Tyr48 stands out on this face of the target, a GST C-terminal domain-containing protein from Alphaproteobacteria. It sits on a helix with Asp44, Tyr47 and Leu52, in a site that also takes in Ile60, Phe63 and the stretch around Arg9.

The target sequence: MIFIISGSRAISEWIEETTATSRLLAGSSMHRAEIRRLLDWFEDKFYYEVGLPLLHERVIKRFESGADASSEIIRTALSNAQVHLEYLNWLADQNNWLVGTQLSLADFSAAAHISIMDYFGDIQWDKYPAAASWYMKIKSRPCFRALLSDQLMGVTPSSHYAELDF

The starting binder, a nanobody: QVQLQESGGGLVQAGGSLRLSCAASGSIDDFIYMGWYRQAPGKEREFVATIIEYVYISYADSVKGRFTISRDNAKNTVYLQMNSLKPEDTAVYYCAVLPANARGLSRENMYWGQGTQVTVSS

Modelled complex:
Amino acid sequence: MIFIISGSRAISEWIEETTATSRLLAGSSMHRAEIRRLLDWFEDKFYYEVGLPLLHERVIKRFESGADASSEIIRTALSNAQVHLEYLNWLADQNNWLVGTQLSLADFSAAAHISIMDYFGDIQWDKYPAAASWYMKIKSRPCFRALLSDQLMGVTPSSHYAELDF
Amino acid sequence: QVQLQESGGGLVQAGGSLRLSCAASGSIDDFIYMGWYRQAPGKEREFVATIIEYVYISYADSVKGRFTISRDNAKNTVYLQMNSLKPEDTAVYYCAVLPANARGLSRENMYWGQGTQVTVSS
């Protein structure tokens, strides 16, 4: 099953089904509000500026019409991604996880969305050392590793995509 | 399950307009992908237009500037406004949708309508 190349809703529902414990959306009301803010950030802003354009140009077009990907749209999406990756790197540098010291839904949501770029080899991880360390911690979790086993017909994932230590 | 009901097809003279509608119903009420395809006699089904996540719109080159896709989220309905119609637009037009929670962005997960005939006379 090709899960990782999915819409934002399917990613969210998979995370809830696979990792759903009260601990992933726990803590004070302010803590939970920050978790939900990051969920919205990745599900809306990152997805519409980066994830969806990349998926449309490289995946959806293949079954729609077979048309070539627009290099302009891809370049714009990758340019937008720089801001998001800098932000992610800053968040990961502040604490053990994106929201404080405990793993939350924010970590799984961000990692699932970032994995879209990682599948295509679009991330220069050397520029984002804190994000890289954070992502490796998420990749090592059993529920997330199942997501990484996805492969698109005719598109080989980058070597980094399934690699646990880089 | 999803049921798709298309309407709005018919016969029109070149230069005319038609508006197609496709209402989605059933147990699934949210769709990440809603779009239109068409198939002329003896040809393969081809992409026309799509709206993804309510706002990401794409058109085939042959219809850009003439066709407009939109959706009404409250009615789970997608529309195709077709202006400046040409005889080469003659085809059966199919509605296609992908549920928002689909496990995979692929053709195999799409639901298809039965089609509505559009005929453009010269």

Numbering runs sequentially along each chain, without an antibody scheme. Every structure and outcome here is computed, so effects on binding are plausible guesses rather than measurements. Each trial mutates the best design so far, called the template, and is compared with it.

## Trial 1: CDR2 and CDR3

Q: What do E53N, A100R and E108A do to the starting binder?

A: They are predicted to be harmful. The binder's Glu53 lay against the target's Tyr47, Tyr48 and Leu52, hydrogen bonding to Tyr48. In a shifted pose, Asn53 and Arg100 both meet the target's Ser6 instead, and binder Asp30 loses its salt bridge to target Arg9. Position 108 makes no steady contact either way. The template stays.

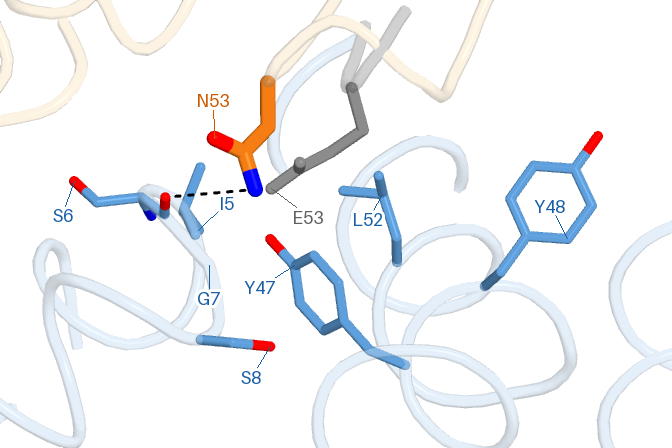
E53N near the target's Ser6, Tyr47, Tyr48 and Leu52, with the old side chain gray, the new one orange and target residues blue. In every panel, a dashed line is a polar contact in that particular model; the text counts only contacts that most of the models share.

## Trial 2: Larger rings in CDR3

Q: What happens when two alanines grow, with A100Y and A102W?

A: The design ranks worse and is dropped. The binder's Trp102 gains packing and a backbone hydrogen bond with the target's Phe3. But Tyr100 only grazes target Arg9, where alanine nestled, and binder Asn101 loses its hydrogen bond to target Glu13. The rings may be too bulky for this loop.

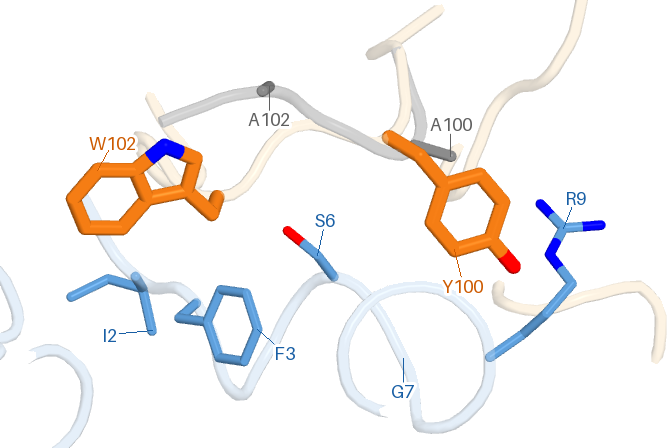
A102W and A100Y near the target's Phe3, Ser6 and Arg9, with the old binder laid onto the new pose.

## Trial 3: Positions 102 and 106

Q: How does CDR3 take A102L and S106R?

A: It ranks far worse, so the template is unchanged. Both original residues only brushed the target. The mutant cannot be placed with confidence, leaving no contacts to explain the fall.

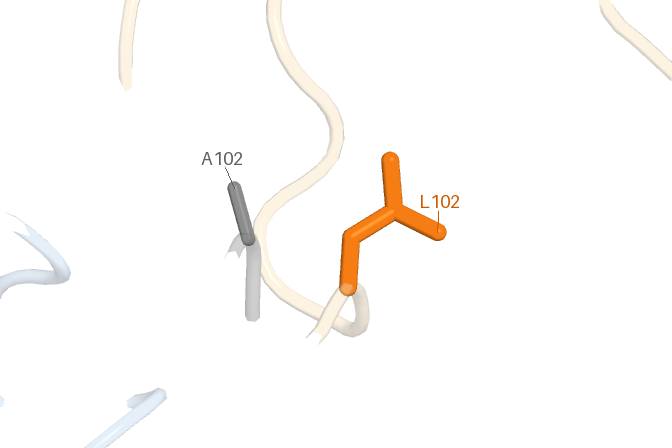
A102L, with no target residue close enough to draw.

## Trial 4: Changing charges

Q: What about D29S in CDR1 with V55R in CDR2?

A: The pair is predicted to be helpful and enters the template. Like the valine before it, the binder's Arg55 rests on the target's Tyr48, but its long, positive side chain also forms a salt bridge with Asp44. That probably outweighs the hydrogen bonds lost from the binder's Glu53 and Asn101. Position 29 has no steady contact, though its contribution is not isolated.

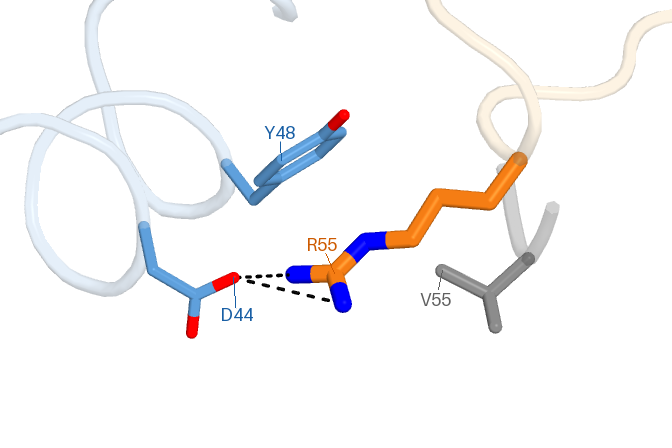
V55R beside the target's Asp44 and Tyr48.

## Trial 5: Positions 32 and 101

Q: How do I32F in CDR1 and N101S in CDR3 fare?

A: They rank better, and both are carried forward. The binder's Ile32 only skimmed the target's Ser6, whereas Phe32 spans Gly7, Leu52 and Ile60. A broad, nonpolar ring suits that patch and is the likelier source of the gain, since Ser101 adds just a faint touch on target Glu13.

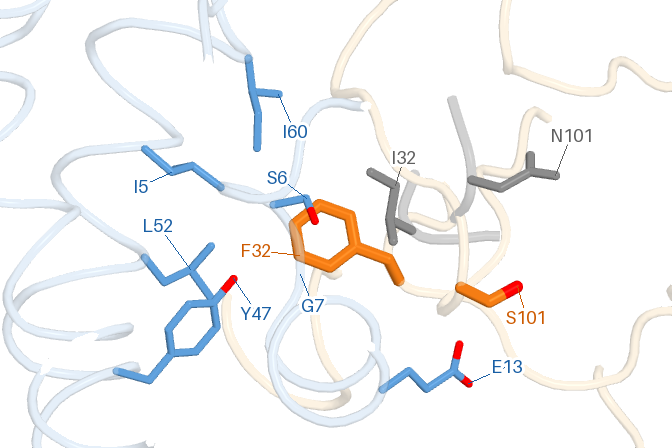
I32F and N101S with the target's Gly7, Glu13, Leu52 and Ile60.

## Trial 6: Two CDR3 side chains

Q: What comes of S101R and L105I?

A: They are predicted to be harmless but no improvement, and the template stands. The binder's Arg101 forms salt bridges with the target's Glu13 and Glu17. Ile105 keeps leucine's contacts with target Ser6 and Val59 and adds Phe63. Binder Asp30 now sits near the like-charged Glu13, which may offset these gains.

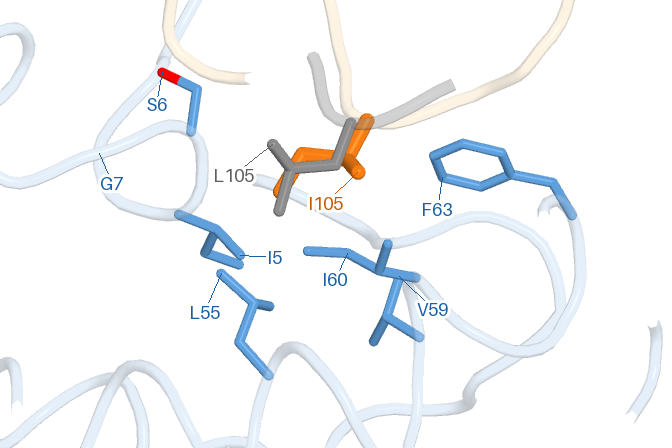
L105I among the target's Ser6, Val59 and Phe63.

## Trial 7: Neighbours in CDR2

Q: What is the effect of I52L with E53S?

A: The result ranks far worse and is discarded. The pose shifts, and the binder's residue 52 leaves the target's Leu52 and His56 for Ile5 and Ile60. Ser53 keeps none of glutamate's hold on target Tyr47 and Tyr48, while binder Phe32 and Tyr56 also lose contacts with that helix. CDR2 appears to have lost its seat.

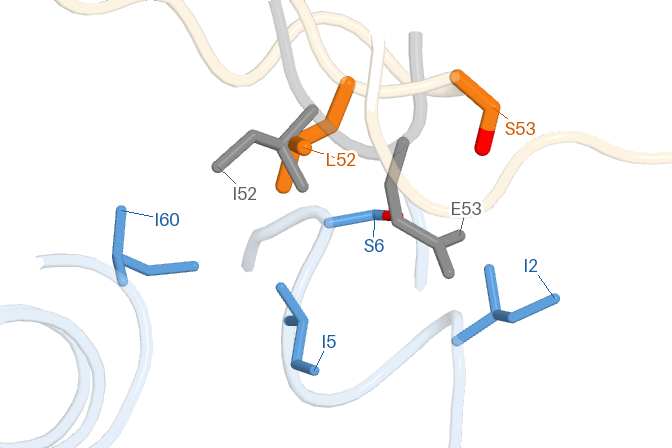
E53S and I52L near the target's Ile5, Ser6 and Ile60, with the old binder laid onto the new pose.

## Trial 8: Positions 58 and 104

Q: How does the binder respond to S58E and G104T?

A: The prediction is that they are harmful, so neither stays. The binder's Glu58 meets the target's His56 more fully than serine did, but brings a negative charge close to target Glu57. Repulsion is a plausible cause. Thr104, like glycine, finds no steady partner, though it could constrain the loop.

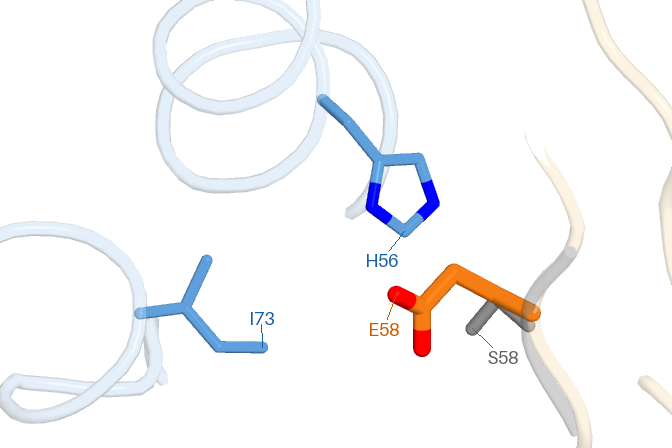
S58E beside the target's His56 and Ile73.

## Trial 9: Two serines and a tyrosine

Q: What if E53S comes with A100Y and G104S instead?

A: The ranking is about the same, and the template is retained. This time the binder's Ser53 touches and hydrogen bonds to the target's Tyr48. Tyr100 gives up alanine's contact with target Arg9, and Ser104 just brushes target Ile2. Serine is tolerable at 53, which casts suspicion on I52L, or the pairing, in trial 7.

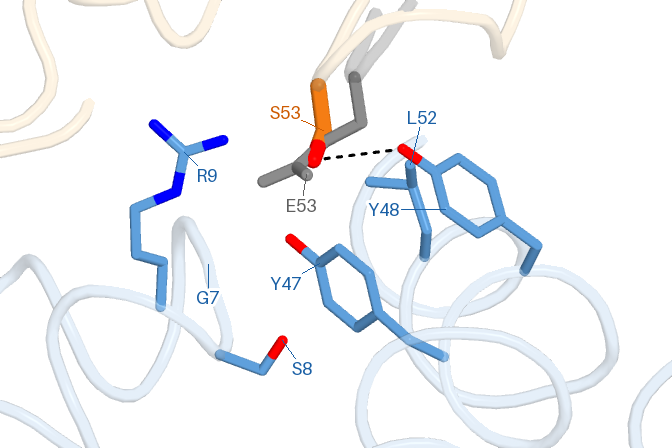
E53S near the target's Tyr47, Tyr48 and Leu52.

## Trial 10: A tyrosine out, a tyrosine in

Q: Where do Y56I and R107Y leave the design?

A: It ranks worse, and both are set aside. The binder's Tyr56 covered the target's Tyr48, Leu52, Pro53 and His56, but the smaller isoleucine reaches only Leu52 and His56. Tyr107 still touches target Phe63 without arginine's hydrogen bond to its backbone. The salt bridge from binder Arg55 also goes, so several losses may contribute.

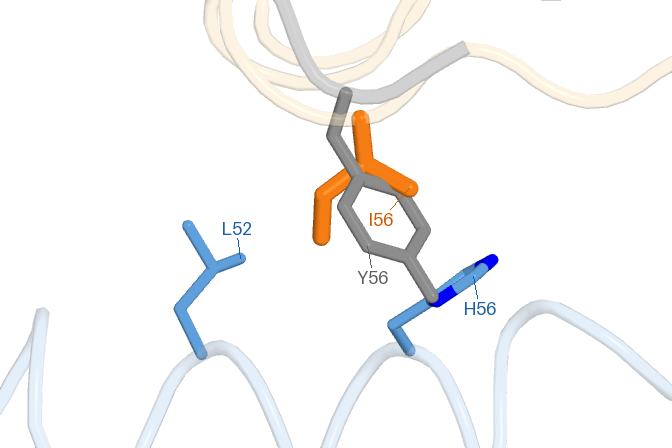
Y56I with the target's Leu52 and His56, the old binder laid onto the new pose.

## Trial 11: Proline and glycine

Q: What follows from R55P and S106G?

A: They are predicted to be very harmful, and the template holds. The binder's Pro55 has no steady contact, forfeiting both the target's Asp44 and Tyr48. Gly106 loses serine's contact with target Met153. Proline restricts a backbone and glycine loosens it, so loop shape may suffer too.

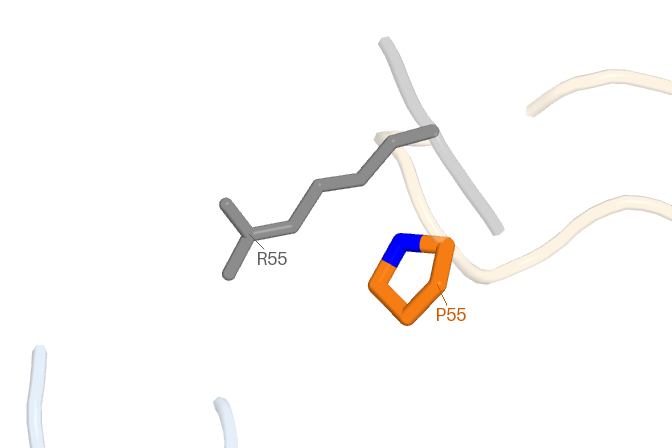
R55P, with the old binder laid onto the new pose and no target residue close enough to draw.

## Trial 12: Acids in CDR2

Q: How do E53D, Y54E and G104S rank?

A: Better, and all three join the template. The binder's shorter Asp53 gives up the target's Ser8 and Leu52 but stays against Tyr47 and Tyr48, hydrogen bonding to Tyr47. The backbone hydrogen bond to Tyr48 passes from binder position 53 to 54, whose tyrosine had scarcely touched it. Ser104 only grazes target Phe3. A better CDR2 fit is plausible, but no mutation is isolated.

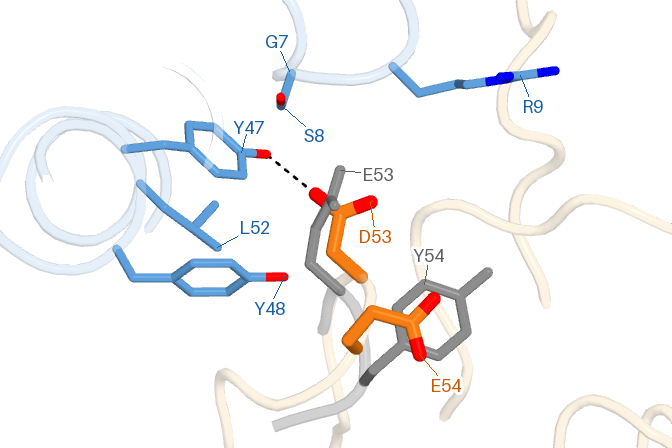
E53D and Y54E beside the target's Tyr47 and Tyr48.

## Trial 13: CDR1 and CDR3

Q: What do D30P, L105Q and S106D bring?

A: A worse ranking, so they are not kept. The binder's Pro30 still touches the target's Arg9 but cannot form a salt bridge. Polar Gln105 abandons leucine's contacts with target Ser6 and Val59, Asp106 finds no partner, and binder Arg107 lets go of target Phe63. Both loops seem to lose their grip.

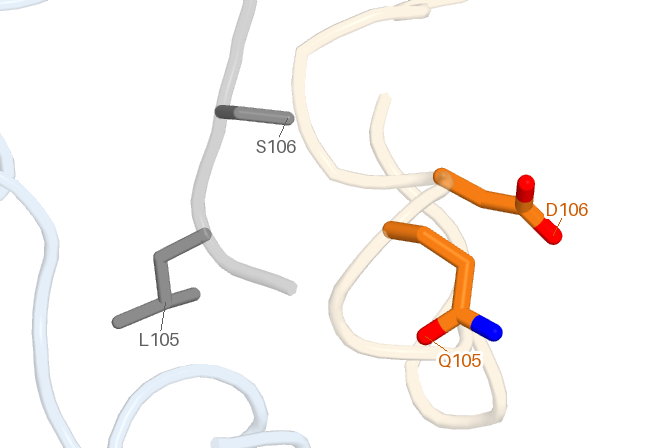
L105Q and S106D, with the old binder laid onto the new pose and no target residue close enough to draw.

## Trial 14: One mutation per loop

Q: How do Y33F, D53Y and A102D perform?

A: This design ranks far worse and goes no further. Lacking a hydroxyl, the binder's Phe33 loses the hydrogen bond to the target's Glu64. Bulky Tyr53 leaves target Tyr47 and Tyr48 for Ser6 and Arg9, while Asp102 remains marginal. The pose shifts and binder Asp30 loses Arg9, perhaps because the polar contacts at 33 and 53 helped orient the nanobody.

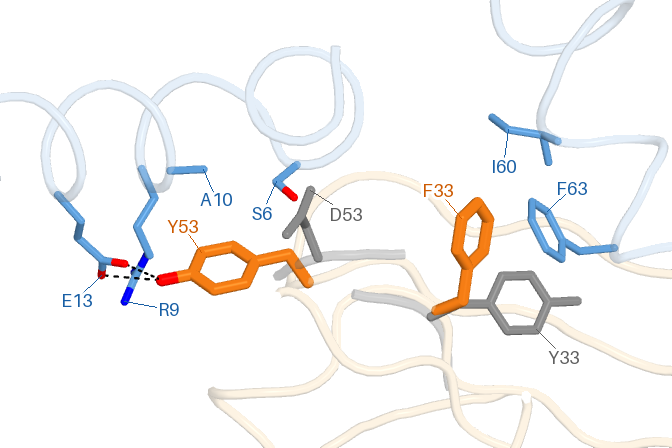
D53Y and Y33F near the target's Ser6, Arg9, Ile60 and Phe63, with the old binder laid onto the new pose.

## Trial 15: Two isoleucines

Q: What happens with F32I and L98I?

A: They are predicted to be very harmful and are left out. The binder's Ile32 touches the target's Ser6 and Arg9 but loses Gly7, Leu52 and Ile60. Ile98 merely brushes target Phe63, and binder Leu105 slips from target Val59 to Ile60. Alongside trial 5, this points to the ring at 32, although L98I may share responsibility.

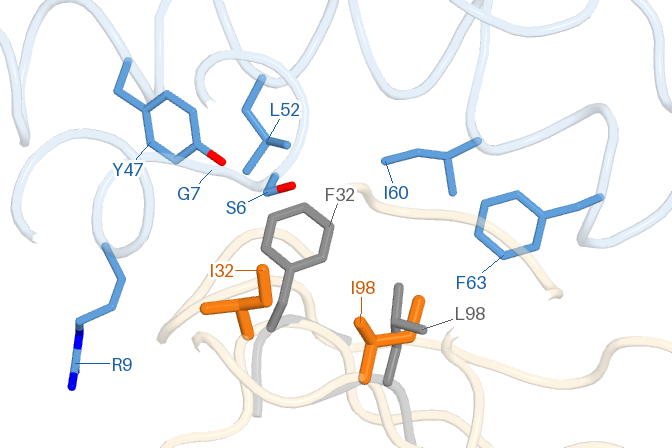
F32I and L98I with the target's Gly7, Leu52, Ile60 and Phe63.

## What this target wants

The best design comes from trial 12 and carries D29S, I32F, E53D, Y54E, V55R, N101S and G104S. It ranks far better than the start, with a confidently predicted interface.

Its sequence: QVQLQESGGGLVQAGGSLRLSCAASGSISDFFYMGWYRQAPGKEREFVATIIDERYISYADSVKGRFTISRDNAKNTVYLQMNSLKPEDTAVYYCAVLPASARSLSRENMYWGQGTQVTVSS

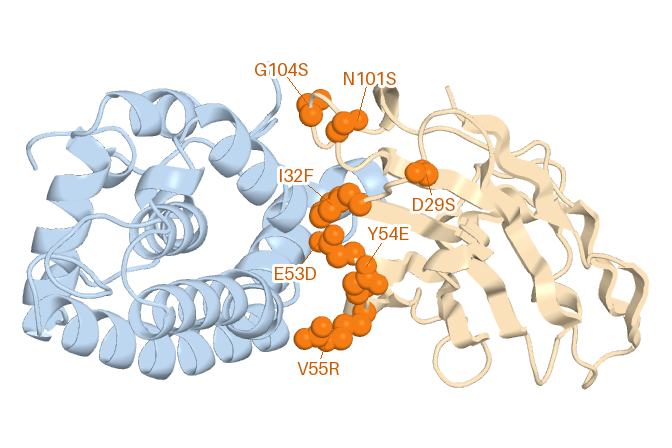
The final complex, with the target pale blue, the binder pale orange and side chains that differ from the start as orange spheres.

The predictions favor a binder that covers the target's Leu52, His56 and Ile60 with nonpolar and aromatic side chains: Phe32, Tyr33, Ile52 and Tyr56. Around the target's Tyr47 and Tyr48, they favor a compact hydrogen-bonding residue such as Asp53, with Arg55 reaching the target's Asp44.

Elsewhere, the favored designs pair binder Asp30 with target Arg9, and the Tyr33 hydroxyl with target Glu64, which framework Tyr37 and Phe47 also touch. In CDR3 they keep leucine or isoleucine at 105 against the target's Val59, with Arg107 and Met110 on its Phe63.

Since mutations came in groups, the cautions are inferences. The predictions argue against shrinking the binder's rings at 32 or 56, large residues at 102, tyrosine at 53, proline at 55, a polar residue at 105, and an acid at 58 beside the target's Glu57.